# Nanobody variants against an archaeal nucleotidyltransferase

The surface this nanobody covers combines a helix bearing acidic and nonpolar side chains, neighboring strands and an N-terminal loop. It belongs to a putative nucleotidyltransferase from Archaea. All structures here are computed, and every effect on binding is a prediction rather than a measurement.

Target sequence: MNASGSKISLADERRERAVEEFVKRATQRYGNRIRSVTLFGSVARGAAGEESEIDILVVIDEEDFRLRRKLIGLSFDILLETGGDLSVKVLSDRDFQARKTHSFLRNVLAEGAKLA

Starting nanobody: EVQLVESGGGVVQPGGSLRLSCAASGFTSTFAPMAWYRQAAGIERELIASIDIVDNTNYVDSVKGRFTISRDNSENTMYLQMNSLRAEDTGLYYCARISLGRPGYYYWGQGTLVTVSS

Computed backbone of the complex, before any changes:
């Protein structure tokens, strides 16, 4: 991990703002339905270029396709406002618990950073 | 340029208190997850306390009830209030901040030394 004093690119700043806004708005609007928000993706392994999207996993209390759509729609609003591109994936807590030992979620849990 | 600077370390007697500060500068976002890590001699750095974007906090068992993490987003500063200090709390305390723009990347401070001795 890198020491302080690093320079942040404009793309990184844009993504920083986008992620911050997503988590703030999602938890403000739907916080009682959200079990966790986790940052992950190919950038987490240090291979990403300037164009890489940021992946966010939102675990919600129970399946709700309307809430899933609202959370994905929020990411689109934030893209328009900030220029930061977020890929939001939504799982119910039941699906999360059932699949967390499978390869995808195992990698998210091992490499991701919990935001909320 | 972004920077994290710890302060507040020192020498204190067992049972005493210290308040550590971590001043963050250069970041465009004010609500990133942050944490305190501790490194005793000959041991890997260990997470001891964390605070997420919405101010949920977590602590390792050895510090629960004695340490309190908090932050002031208007001053871009995180704190660790350490009470009832013990000899085993001696170590170098690091501030860490997750990069929201580069997943898996962390920013670290230089560390501040805490020595608990009679």
């Amino acid at each position: 991990m890198n020491a302080s004093g690093s320079k942040i690119s404009l793309a990184d700043e844009r993504r920083e703002r986008a992620v911050e806004e997503f988590v703030k708005r999602a938890t403000q609007r739907y916080g009682n339905r959200i079990r966790s928000v986790t940052l992950f993706g190919s950038v987490a392994r240090g291979a990403a270029g300037e164009e890489s999207e940021i992946d966010i996993l939102v675990v919600i209390d129970e399946e709700d396709f309307r809430l899933r759509r609202k959370l994905i729609g929020l990411s689109f609003d934030i893209l328009l406002e900030t220029g930061g591109d977020l890929s939001v994936k939504v799982l119910s807590d039941r699906d999360f618990q059932a699949r967390k030992t499978h390869s995808f979620l195992r990698n998210v849990l091992a490499e991701g950073a919990k935001l909320a | 340029e972004v920077q994290l600077v710890e302060s507040g370390g020192g020498v204190v007697q067992p049972g005493g208190s210290l308040r550590l500060s971590c001043a963050a500068s250069g970041f465009t976002s004010t609500f990133a997850p942050m944490a305190w890590y501790r490194q005793a001699a000959g041991i890997e750095r260990e997470l001891i306390a964390s605070i997420d974007i919405v101010d949920n906090t977590n602590y390792v068992d050895s510090v629960k009830g004695r340490f309190t993490i908090s932050r002031d987003n208007s001053e871009n500063t995180m704190y660790l209030q350490m009470n009832s200090l013990r000899a085993e709390d001696t170590g170098l305390y690091y501030c860490a901040r997750i990069s929201l723009g580069r997943p898996g990347y962390y920013y670290w401070g230089q560390g501040t030394l805490v020595t608990v001795s009679s």

Numbering runs sequentially along each chain, not by an antibody scheme. Each variant is built on and compared with the current lead, the best design so far.

## CDR1 and CDR3

What does F31I do in the nanobody's first binding loop, CDR1?

Predicted binding is about the same, so the starting design remains the lead. Phe31 lies against target Glu20 and Lys24, and its backbone hydrogen-bonds to Glu20. The smaller isoleucine only grazes both, which suggests that the ring is dispensable.

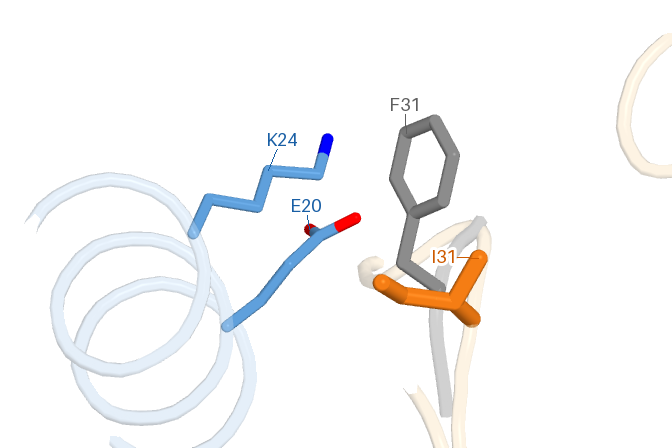
F31I beside target Glu20 and Lys24, with the old side chain gray, the new one orange and target residues blue. Throughout, dashed lines are the polar contacts of just the one model drawn; the text counts only contacts that most of the models share.

How does CDR3 respond to P103I with Y106D?

The variant scores far below the lead. Pro103 nestles among target Leu39, Phe40, Val43 and Ile54, while Tyr106 skims the target's N-terminus. The variant cannot be placed reliably. Losing proline's rigid ring may disturb the loop, but the mutations' effects cannot be separated.

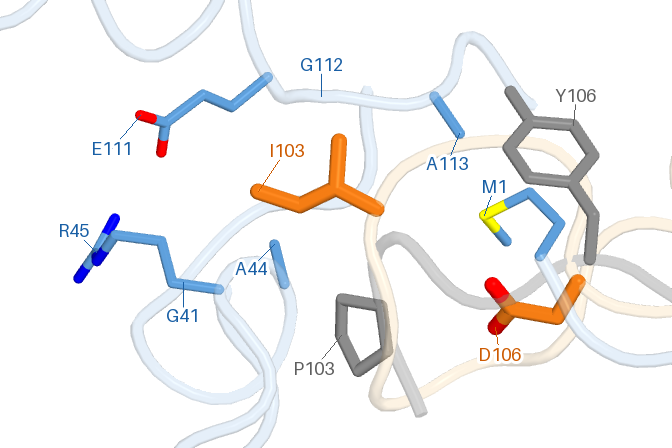
P103I and Y106D laid onto the earlier pose, near target Met1, Ala44 and Ala113.

What about G101F with Y107E in the same loop?

Predicted binding is far weaker. In the lead, Gly101's backbone hydrogen-bonds to target Arg15, and Tyr107 rests on target Ser6 and Ile8. No dependable arrangement emerges for the variant. Phenylalanine may crowd the loop, or glutamate may substitute poorly for an aromatic ring.

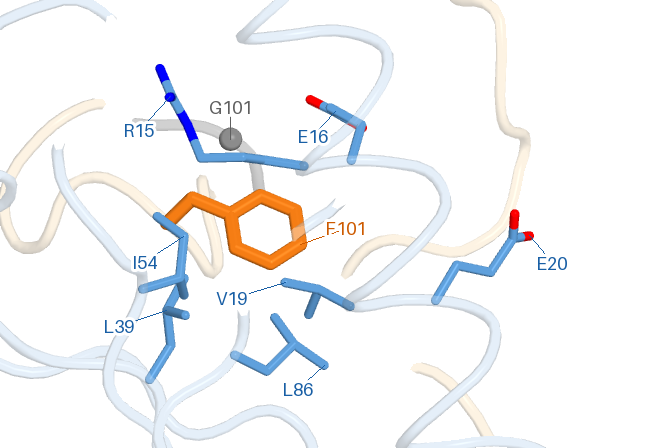
G101F laid onto the earlier pose, among target Arg15, Glu16, Val19 and Leu39.

## CDR1 and CDR2 along the helix and final strand

What happens with T30R in CDR1?

This variant scores above the starting design and becomes the current lead. Thr30 makes a backbone hydrogen bond to target Glu20, which Arg30 hardly reaches. A positive charge may suit this acidic helix, but the contacts do not explain the gain.

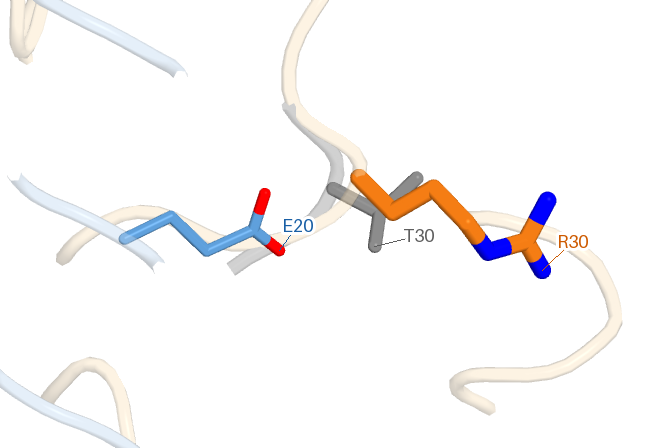
T30R next to target Glu20.

How do F31R in CDR1 and I53M in CDR2 fare together?

Predicted binding is stronger, and both mutations are carried forward. Arg31 trades phenylalanine's packing for a backbone hydrogen bond to target Glu20. Met53 keeps isoleucine's contacts with target Val23 and Leu115, including the backbone bond to Leu115, and also reaches Glu20. Its longer, flexible side chain may fit better, though either mutation could be responsible.

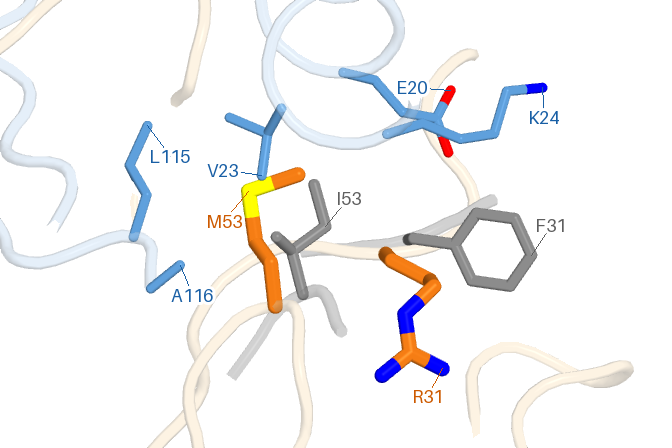
I53M and F31R with target Glu20, Val23, Lys24 and Leu115.

What does restoring threonine through R30T do?

The variant scores about level with the current lead, so Arg30 stays. In this background, both residues hydrogen-bond to target Glu20 through the backbone. Arginine's earlier advantage therefore seems to depend on its neighbors.

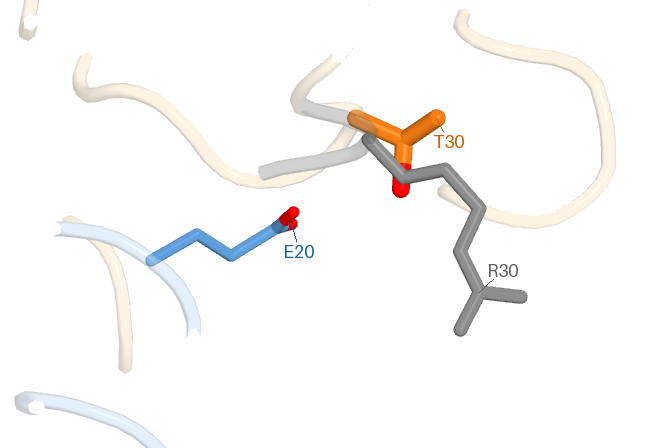
R30T beside target Glu20.

How does D52W affect CDR2?

The variant is predicted to bind far more weakly. Asp52 forms a salt bridge with target Lys114 and touches Leu115. Tryptophan leans on target Lys114 and Ala116 but cannot pair charges, and binder Arg30 and Arg31 lose their bonds to target Glu20. Both lost charge and added bulk may matter.

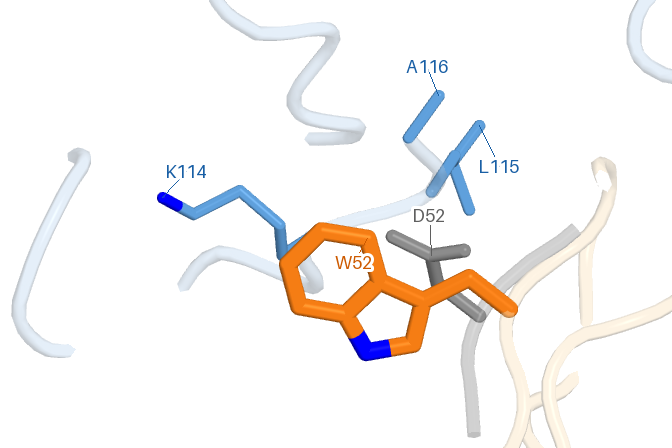
D52W with target Lys114, Leu115 and Ala116.

## CDR3 and CDR1 across the helix face

What follows from R31K in CDR1 with Y105H in CDR3?

Predicted binding hardly changes, and neither mutation is kept. Lys31 preserves the positive charge and the backbone bond to target Glu20. His105 gives up tyrosine's contact with target Met1 and finds no lasting partner, suggesting that this contact contributes little.

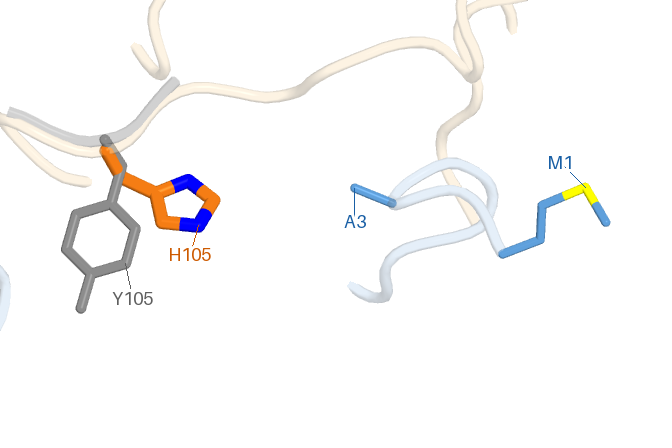
Y105H near target Met1 and Ala3.

What is the effect of S99I in CDR3?

It scores far below the current lead. Both serine and isoleucine make only marginal contact with the target, but nearby binder residues suffer: Leu100 loses target Glu20, and Gly101 loses its bond to target Arg15. The larger, branched side chain may distort the loop.

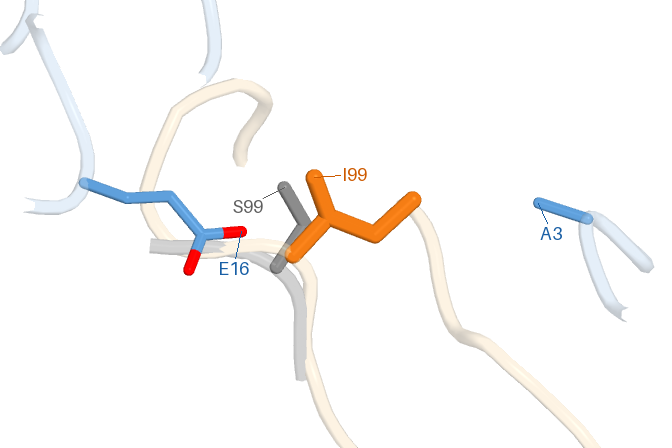
S99I near target Ala3 and Glu16.

How does R31I in CDR1 combine with I98L in CDR3?

The variant is predicted to bind more tightly and becomes the current lead. Ile31 retains the backbone bond to target Glu20, and Leu98 sits against target Ala113 as isoleucine does. Binder Pro103 gains target Ala44 and loses Gly41. CDR3 may settle differently, but neither mutation can take sole credit.

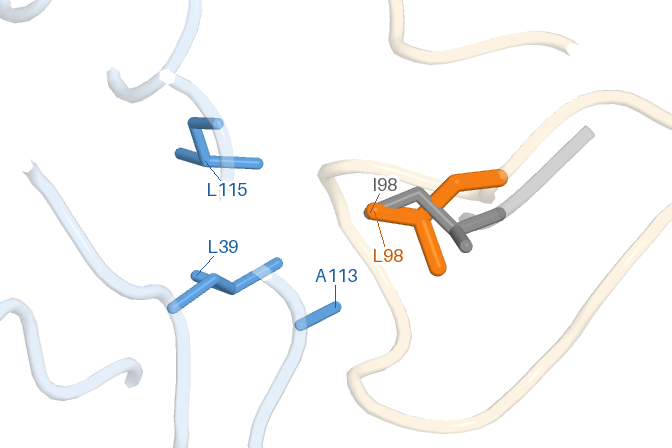
I98L among target Leu39, Ala113 and Leu115.

What do R97G and L100F do together in CDR3?

Predicted binding is much weaker. Glycine removes Arg97's salt bridge to target Glu16, and binder Ser29 loses its hydrogen bond there, although binder Thr28 gains one. Phe100 keeps leucine's contacts with target Glu16 and Val19 but exchanges Glu20 for Arg15 and Leu39. The missing charge pair is a plausible contributor.

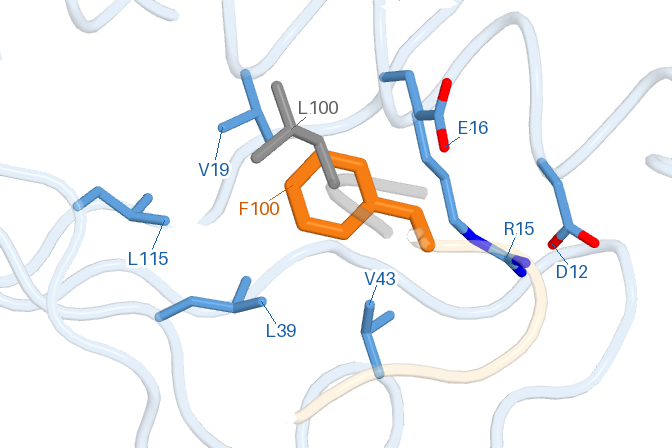
L100F with target Arg15, Glu16, Val19 and Leu39.

And L98Y with Y106H, also in CDR3?

This pair scores far below the current lead. Tyr98 adds target Leu39 to leucine's contact with Ala113, while binder position 106 stays peripheral. The salt bridges of binder Asp52 and Arg97 disappear, along with Gly101's backbone bond. A bulky ring at 98 may displace the loops, though His106 could contribute.

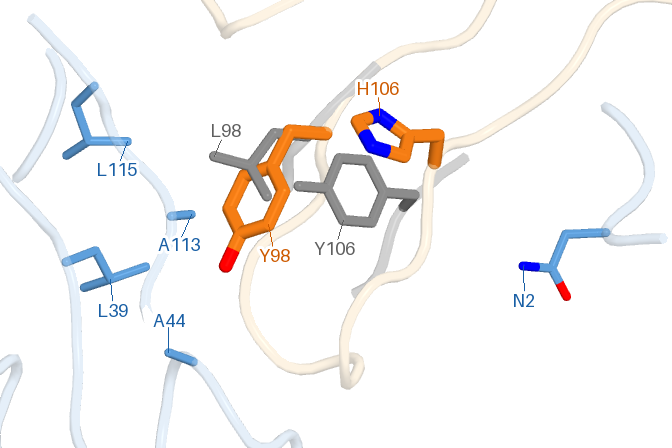
L98Y and Y106H with target Asn2, Leu39 and Ala113.

What does L100F do alone?

The variant is predicted to bind more weakly. Phe100 touches target Leu115 in place of Glu20, while binder Arg102 and Pro103 lose target Asp12 and Ala44, respectively. Leucine seems to fit beside target Val19 better than a broad ring. The larger drop with R97G included suggests that Arg97 matters too.

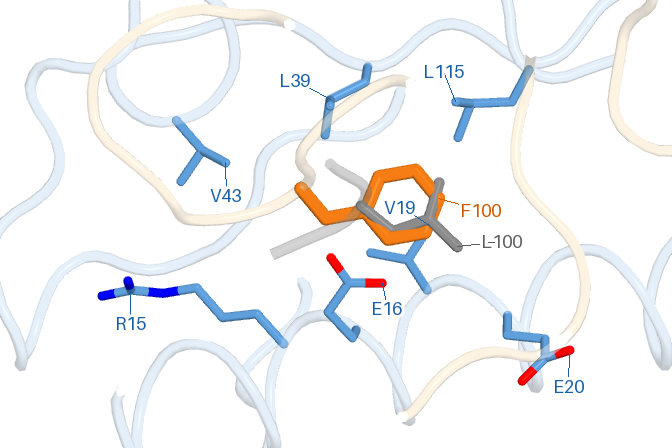
L100F among target Glu16, Val19, Glu20 and Leu115.

## The two ends of the target chain

How does P33E in CDR1 fare?

Predicted binding is far weaker. Pro33 presses against target Leu115, whereas glutamate merely brushes Lys114, and binder Asp52 loses its salt bridge to that lysine. A flexible, charged side chain probably suits this nonpolar spot poorly.

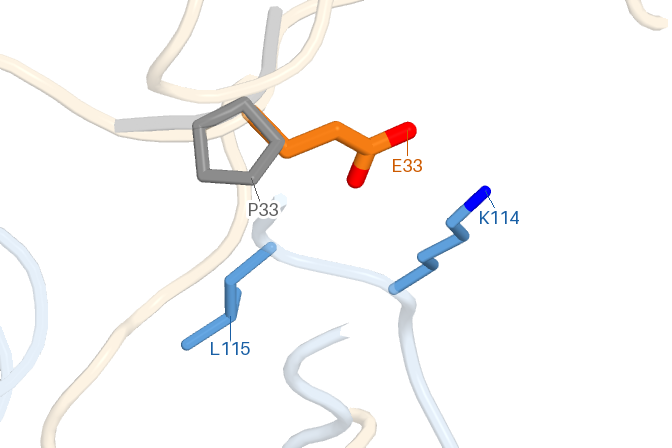
P33E beside target Lys114 and Leu115.

What comes of F27M in CDR1 with Y105M in CDR3?

The variant scores below the current lead. Binder position 27 has little contact either way, while Met105 meets target Met1 and Ala3 more closely than tyrosine does. Binder Val2 loses its backbone bond to target Ser6, and binder Arg97 its salt bridge. These losses may outweigh gains such as a salt bridge from binder Arg102 to target Asp12.

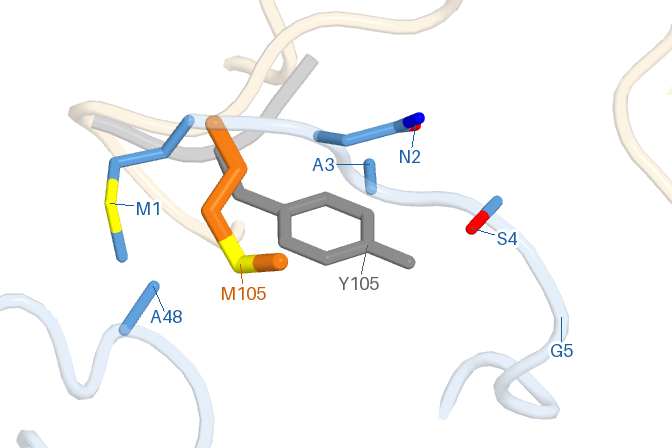
Y105M near target Met1, Asn2 and Ala3.

What happens when Y105F removes the tyrosine's hydroxyl?

Predicted binding is essentially unchanged, and the current lead stands. Tyr105 only skims target Ala3, and phenylalanine makes no persistent contact, so the hydroxyl appears unimportant.

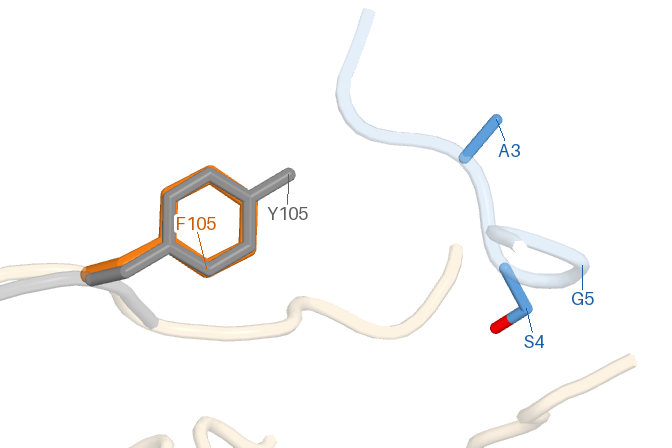
Y105F near target Ala3, Ser4 and Gly5.

## The whole interface

The best design carries T30R, F31I, I53M and I98L relative to the start. It scores far above the starting nanobody, and its interface is modeled with confidence.

Final nanobody: EVQLVESGGGVVQPGGSLRLSCAASGFTSRIAPMAWYRQAAGIERELIASIDMVDNTNYVDSVKGRFTISRDNSENTMYLQMNSLRAEDTGLYYCARLSLGRPGYYYWGQGTLVTVSS

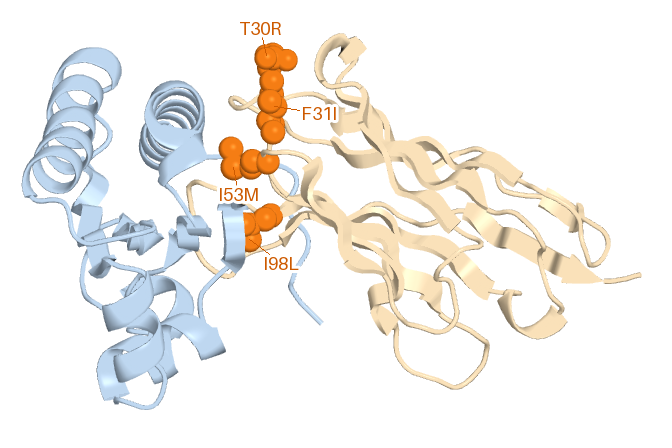
The final complex, with the target pale blue, the binder pale orange and side chains that differ from the start as orange spheres.

The predictions favor complementary charges at two sites: binder Arg97 against target Glu16, and binder Asp52 against target Lys114. Binder Ser29 adds a hydrogen bond to target Glu16. Backbone bonds link binder positions 30 and 31 to target Glu20, which may explain why both accept varied side chains, and binder Val2 to target Ser6.

For packing, they favor moderately sized nonpolar residues on the binder: Pro33 and Met53 on target Leu115, Leu98 on target Ala113, Leu100 on target Val19, and Pro103 in the patch around target Leu39 and Phe40. Small residues appear to suit binder position 99 and, less certainly, 101, while position 105 seems to contribute little.

They disfavor large aromatic rings at binder positions 52 and 100, and possibly at 98 and 101, where rings appear only alongside other mutations. They also argue against isoleucine at 99, glutamate at 33, and new contacts that come at the expense of either salt bridge.